# A minibinder against the Fels-1 prophage protein

The binder covers a surface of the Fels-1 prophage protein of Enterobacterales made of strands, their neighbouring loops and part of a helix. Basic side chains lie there alongside nonpolar ones and exposed backbone.

Target sequence: MSTELKEKLITLLEEQFLTVADMQNFEAVLTAKIREQGWFLQKNFTVTGLSDGRNGRVDYMVTTHAAAKCAIEADNRSPRKRSLLKLSELPAGISGFVLLKDGKQPLRYSVNGVDVIRATPFRH

Starting minibinder, 93 residues: MRELIRRAAELIERGDRAELEEFAREIVDALSGRYPELVEDFEDILALEREGFEIPEESFKNALKAFVNFLGTQIPNDREFERLVRRFLRRHQ

Computed backbone of the complex, before any changes:
Amino acid sequence: MSTELKEKLITLLEEQFLTVADMQNFEAVLTAKIREQGWFLQKNFTVTGLSDGRNGRVDYMVTTHAAAKCAIEADNRSPRKRSLLKLSELPAGISGFVLLKDGKQPLRYSVNGVDVIRATPFRH
Amino acid sequence: MRELIRRAAELIERGDRAELEEFAREIVDALSGRYPELVEDFEDILALEREGFEIPEESFKNALKAFVNFLGTQIPNDREFERLVRRFLRRHQ
């Protein structure tokens, strides 16, 4: 189930990603963490059927052998409005969340029904 | 400071939205001049609310508790932060 995949991903990132403080290696660390689970990561994935009548590109799509799918929008310190819109409009069967790459405070909150997490360790 | 933060978290859990937003704004306003990098992440959350984005009450409470705890770890000896937390506790006595 795609919602279950999302929660596993969020938990993974909150537990495992915390030891990496080097933002220059963000994508490599993310990719490695996902592949360690036996999951697939696709970059710049095009999702069809968004409500604005266009295809939407998400930064990452994670899939499993069971065909569960979770989209990730990687934003800097705050979620972009476009990221929130795209993730709120995902087709049935695809979950999503925003992963914040920057900032100092580990956080999880919801905005317009979209989960937002900051799993980057506090640098200070 | 730890005891103050624990008591604040308990009150935050029971607080209403308007009281909690006032507390959050007071903290951000008081600390932004000296510690802009410690409050900017939460200020961004407040900005989303001002732009009309919906943040559920439970999510806001959890984020605020995390913010207060974070400040308690980063500036445990700051007298102004301590005063704001104590004032918050007194309002809910």

Binder helix 3 presents Glu40, Asp41 and Asp44 to target Arg77, while Ile45 and Leu48 meet target Tyr109 and Pro79, respectively. The following loop reaches target Val111 and Asn112, and helix 4 runs from target Ser110 towards Lys104 and Phe122. All structures and effects described here are computed, and none is confirmed by experiment. Each variant is made from, and compared with, the best design so far, called the reference.

## Ile45Val/Phe70Trp

After Ile45Val/Phe70Trp, the binder is predicted to gain affinity over the starting design. Val45 still rests on target Tyr109, now joined by binder Leu48. In helix 4, Trp70 keeps target Lys104 and Gln105 and trades Phe122 for Pro106, so the larger ring plausibly covers this loop better. Binder Glu40 also gains a salt bridge to target Arg77, while binder Gln74 leaves Phe122. Neither edit can be credited alone, and both are carried forward.

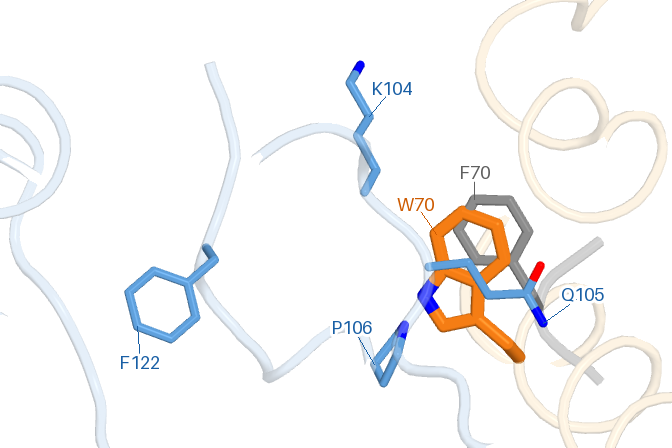
Phe70Trp, with the old side chain in gray, the new one in orange, and target Lys104, Gln105, Pro106 and Phe122 in blue. These views use one predicted model apiece and draw its polar contacts as dashes; the description keeps to bonds found in a majority of the models.

## Asp41His/Glu54Asp

The model suggests that Asp41His/Glu54Asp leaves affinity far lower than before. Binder Asp41 forms salt bridges with target Arg77 and Arg118 and hydrogen bonds to the backbone of Lys104 and Gln105. Histidine, bulkier and without the negative charge, merely lies against target Leu107 and Arg118. Binder residue 54 keeps its backbone bonds to target Asn112, making position 41 the likelier cause.

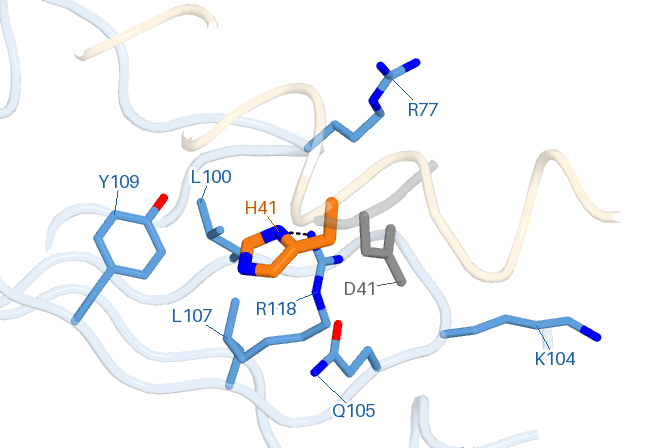
Asp41His among target residues including Arg77, Lys104, Gln105, Leu107 and Arg118.

## Asp41Ser/Leu48Met

The Asp41Ser/Leu48Met variant is expected to associate much less readily than the reference. Serine hydrogen-bonds to target Arg118, but this short, neutral side chain loses the salt bridges and the bonds to the target backbone. Met48 touches target Pro79 and Tyr109 as leucine does, which again points to the missing carboxylate.

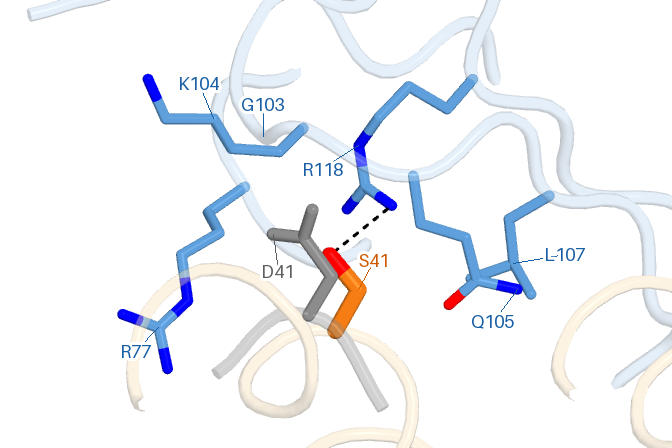
Asp41Ser with target Arg77, Gly103, Lys104, Gln105, Leu107 and Arg118.

## Phe53Asp/Ala63Trp

Phe53Asp/Ala63Trp is predicted to render the binder far less potent, and no reliable bound arrangement emerges. In the reference, Phe53 of the binder loop lies on target Lys81, Leu84 and Val111, a largely nonpolar patch ill suited to aspartate. Ala63 in helix 4 only grazes target Gln105, Leu107 and Arg108, and tryptophan may not fit there. Either edit could be responsible.

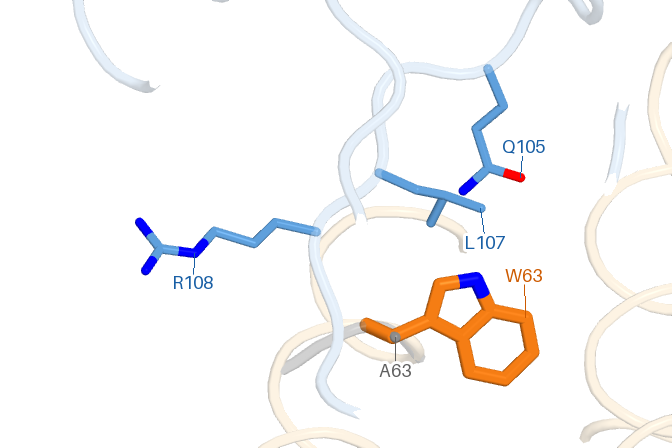
Ala63Trp, laid onto the reference pose, beside target Gln105, Leu107 and Arg108.

## Asp41Glu/Val45Ile

Following Asp41Glu/Val45Ile, the modelled complex shows impaired binding. Glu41 preserves the bonds to the target backbone and the salt bridge to Arg118, but touches Arg77 without pairing with its charge. Ile45 adds target Leu107. Elsewhere, gains include a salt bridge from binder Glu51 to target Lys81, while binder Trp70 loses target Pro106. The longer acid may fit less precisely, although the restored isoleucine could also contribute.

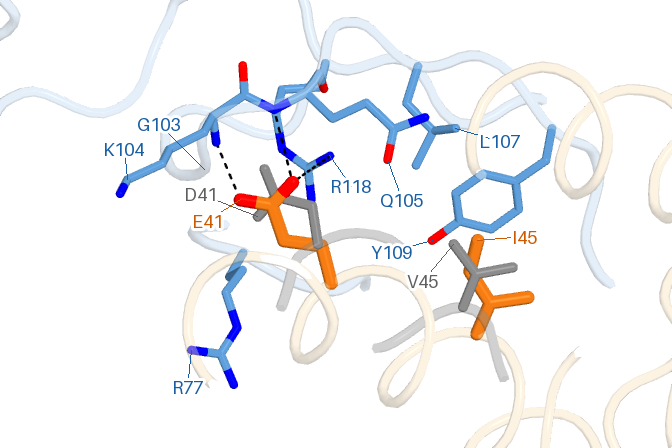
Asp41Glu/Val45Ile with target residues including Arg77, Leu107, Tyr109 and Arg118.

## Ala30Gly/Glu54Asn

Edited by Ala30Gly/Glu54Asn, the binder is expected to bind more strongly. Position 30, in helix 2, has no lasting contact with the target before or after. Position 54 bonds to target Asn112 through its backbone, whether it is glutamate, aspartate or asparagine. The contacts therefore do not explain the gain. Both edits enter the reference.

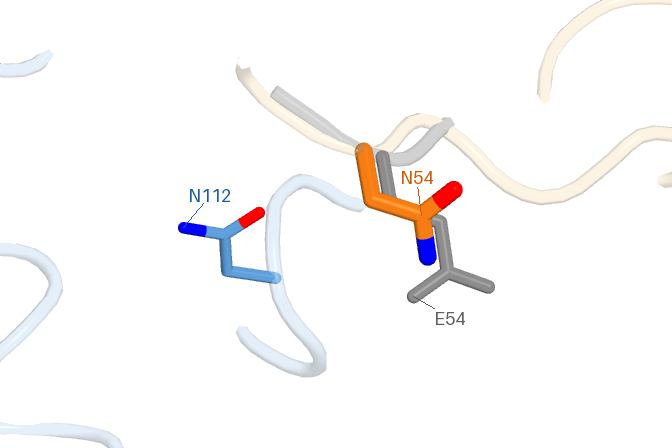
Glu54Asn beside target Asn112.

## Glu37Tyr/Leu48Phe

After Glu37Tyr/Leu48Phe, the binder shows a large loss in predicted affinity. Tyr37 scarcely reaches target Lys104, against which glutamate rests with a complementary charge. Phe48 keeps target Pro79 but exchanges Tyr109 for Leu84 and Val111, and binder Asp41 loses target Gly103. The new ring may crowd the patch already covered by binder Phe53, though the two helix 3 edits cannot be separated.

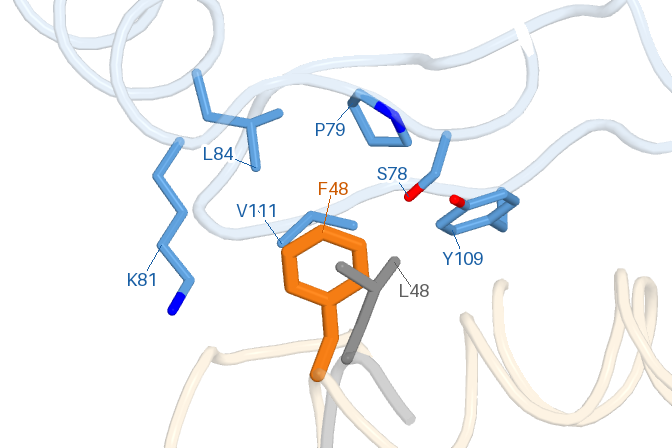
Leu48Phe with target Ser78, Pro79, Lys81, Leu84, Tyr109 and Val111.

## Asp41Glu/Phe67Leu

The model suggests that Asp41Glu/Phe67Leu leaves affinity much lower than that of the reference. Glu41 again forfeits the salt bridge to target Arg77, which suggests that length matters here as well as charge. In helix 4, the smaller Leu67 only brushes target Gln105, where phenylalanine makes steady contact, and binder Glu37 loses target Lys104. Both edits may contribute.

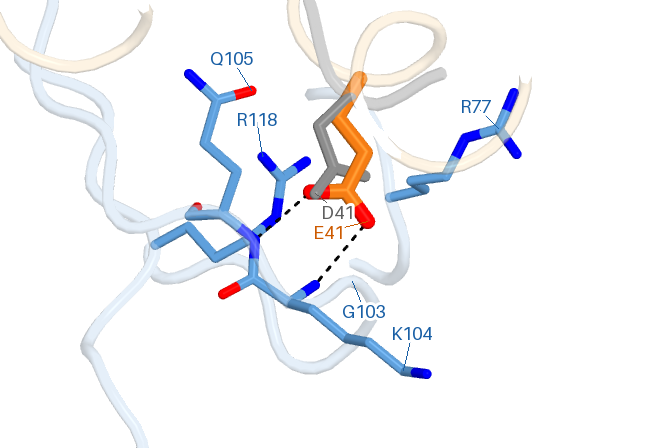
Asp41Glu with target Arg77, Gly103, Lys104, Gln105 and Arg118.

## Phe42Gly/Trp70Leu

Phe42Gly/Trp70Leu is expected to make the binder far less potent, and its position on the target becomes uncertain. Binder Phe42 has only marginal contact with target Gln105, so glycine may act by destabilising helix 3 or its packing within the binder. Leucine probably cannot match the broad face that Trp70 offers to target Lys104, Gln105 and Pro106.

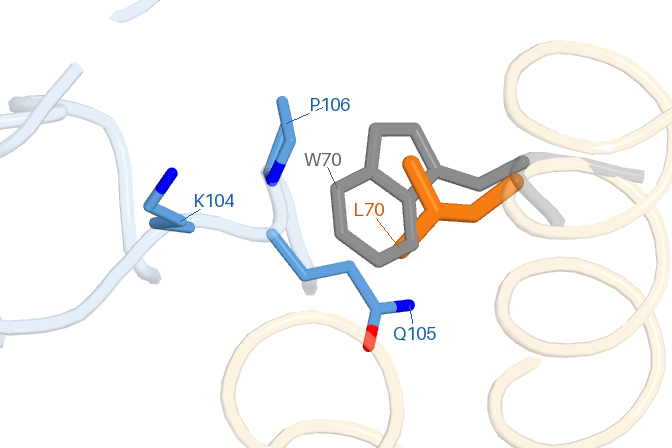
Trp70Leu, laid onto the reference pose, beside target Lys104, Gln105 and Pro106.

## Asp41Ser/Leu48Met

Following Asp41Ser/Leu48Met, now made in the reference carrying Gly30 and Asn54, predicted binding is severely impaired. This time the complex is too uncertain for new contacts to be read. The result agrees with the earlier one, in which serine cannot replace the salt bridges to target Arg77 and Arg118.

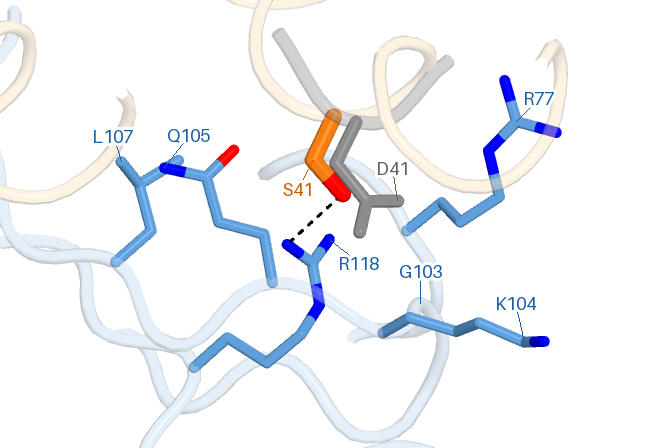
Asp41Ser among target residues including Arg77, Lys104, Gln105 and Arg118.

## Glu40Gln/Phe67Gln

With Glu40Gln/Phe67Gln, the binder is predicted to bind less strongly. The neutral Gln40 still touches target Arg77 but loses both the salt bridge and the hydrogen bond made by its own backbone. Gln67 replaces aromatic packing on target Gln105 with a hydrogen bond. Binder Ser59 gains target Tyr109, while binder Glu37 loses target Lys104. The new contacts apparently fail to make up for those given away.

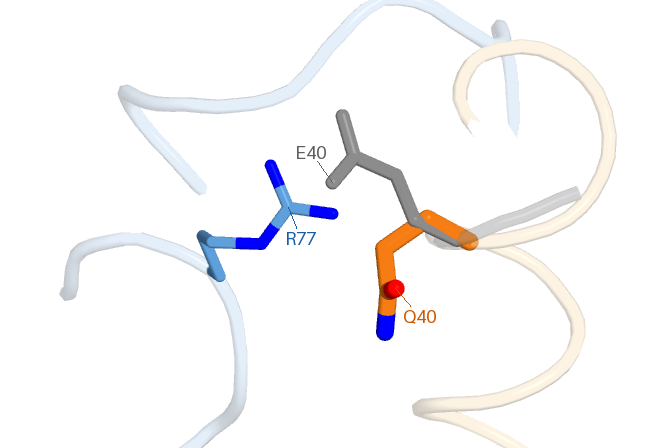
Glu40Gln beside target Arg77.

## Arg17Tyr/Glu21Ile

After Arg17Tyr/Glu21Ile, the binder shows a gain in computed affinity over the reference. Both positions lie in helix 2, and neither engages the target consistently with its old or new side chain. Replacing these charged residues with more hydrophobic ones might affect the binder's own fold, but the contacts offer no explanation. Both edits are carried forward.

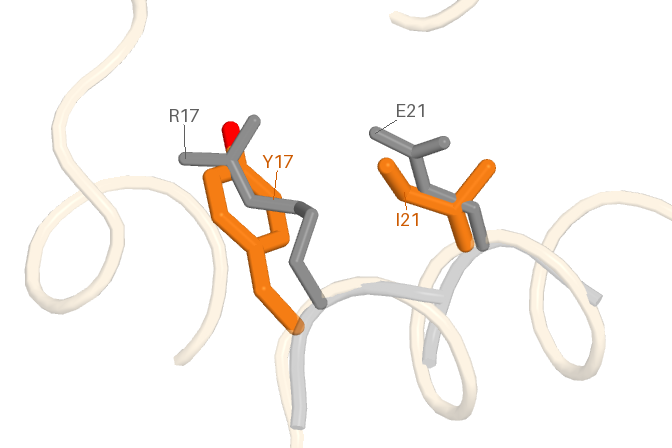
Arg17Tyr/Glu21Ile, with no target residue near enough to be drawn.

## Glu40Asp/Ala63Glu

The model suggests that Glu40Asp/Ala63Glu leaves affinity far lower than before, and it cannot place the binder reliably. Aspartate keeps the charge of Glu40 but may be too short to engage target Arg77 in the same way. Glu63 brings bulk and charge to a spot where alanine skims target Gln105, Leu107, Arg108 and Tyr109. Either could disturb the fit.

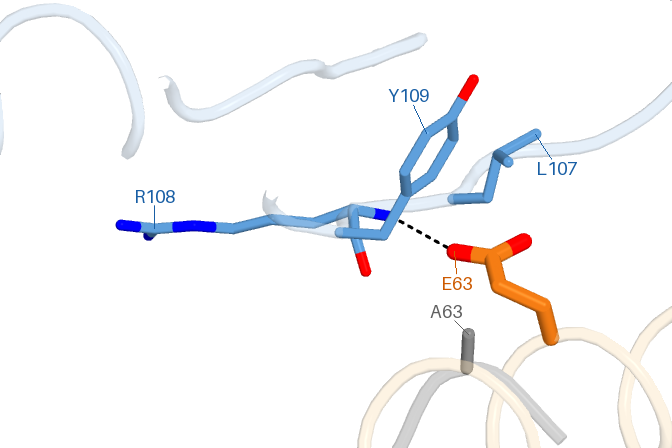
Ala63Glu beside target Leu107, Arg108 and Tyr109.

## Asp41Asn/Gln74Trp

The Asp41Asn/Gln74Trp variant is predicted to associate far less readily, with no well-defined complex. Asparagine has nearly the shape of aspartate but cannot form salt bridges with target Arg77 and Arg118. Lost charge would fit the histidine and serine results, although tryptophan could also interfere at position 74 of helix 4, where the reference has no stable target contact.

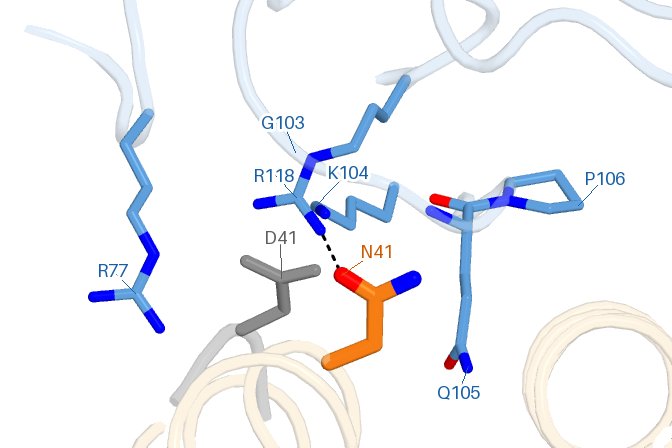
Asp41Asn with target Arg77, Gly103, Lys104, Gln105, Pro106 and Arg118.

## Phe42Tyr/Phe53Val

Phe42Tyr/Phe53Val is expected to render the binder much less potent, and the bound geometry is unresolved. Valine is nonpolar but probably too small to span target Lys81, Leu84 and Val111 as Phe53 does. Binder Phe42 only grazes target Gln105 and Leu107, yet an added hydroxyl might be poorly accommodated, so the cause remains open.

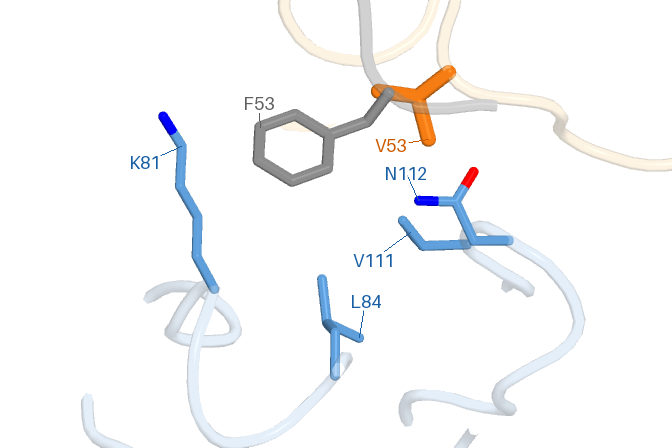
Phe53Val with target Lys81, Leu84, Val111 and Asn112.

## Val45Leu/Ser59Gly

Following Val45Leu/Ser59Gly, the modelled complex shows greatly impaired binding. Leu45 still meets target Tyr109, but binder Leu48 no longer does. Gly59 lacks the hydroxyl that bonds to the backbone of target Ser110 and makes only glancing contact with Arg108. The lost bond, the altered packing and a more flexible helix 4 are all plausible causes.

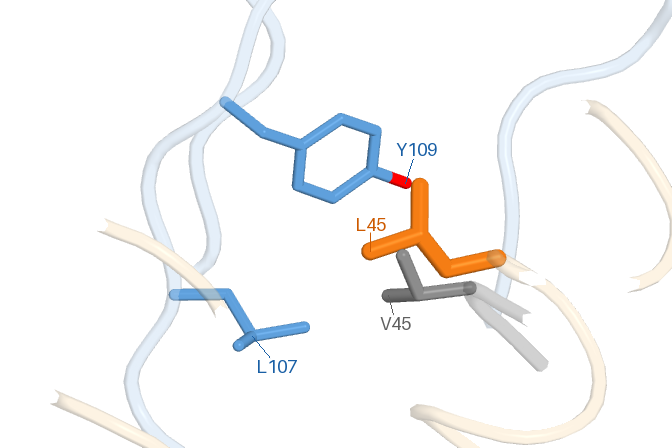
Val45Leu beside target Leu107 and Tyr109.

## The resulting design and the preferences of the target

The best design combines Arg17Tyr/Glu21Ile/Ala30Gly/Ile45Val/Glu54Asn/Phe70Trp and is predicted to bind far better than the starting design, with a confidently modelled interface.

Final sequence: MRELIRRAAELIERGDYAELIEFAREIVDGLSGRYPELVEDFEDVLALEREGFNIPEESFKNALKAFVNWLGTQIPNDREFERLVRRFLRRHQ

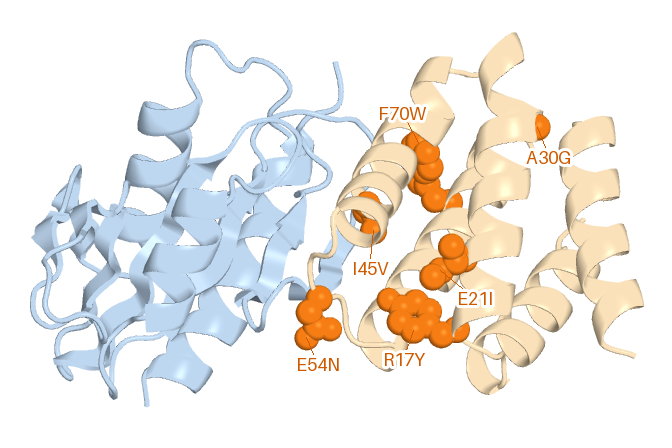
The final complex, with the target in pale blue, the binder in pale orange and the side chains that differ from the start as orange spheres.

Because the edits come in pairs, preferences at single positions are inferences. The predictions most consistently favour aspartate at binder position 41, where its charge and length suit target Arg77, Arg118 and the backbone of Lys104 and Gln105. Binder Glu40 and the unedited Asp44 complete an acidic group around Arg77, and binder Glu37 lies against target Lys104.

Around this charged centre, they favour nonpolar binder residues of fitting size: Val45 and Leu48 on target Tyr109, Phe53 on target Lys81, Leu84 and Val111, and aromatic Phe67 and Trp70 over the target loop containing Gln105. The hydroxyl of binder Ser59 and the backbone of binder Asn54 supply hydrogen bonds to target Ser110 and Asn112. The helix 2 edits accompany predicted gains that direct contacts do not explain.

The predictions argue against neutralising or resizing the acids at binder positions 40 and 41, replacing the rings at 53, 67 and 70 with smaller side chains, enlarging Leu48 or Ala63, altering Phe42, and placing glycine in the helices that face the target.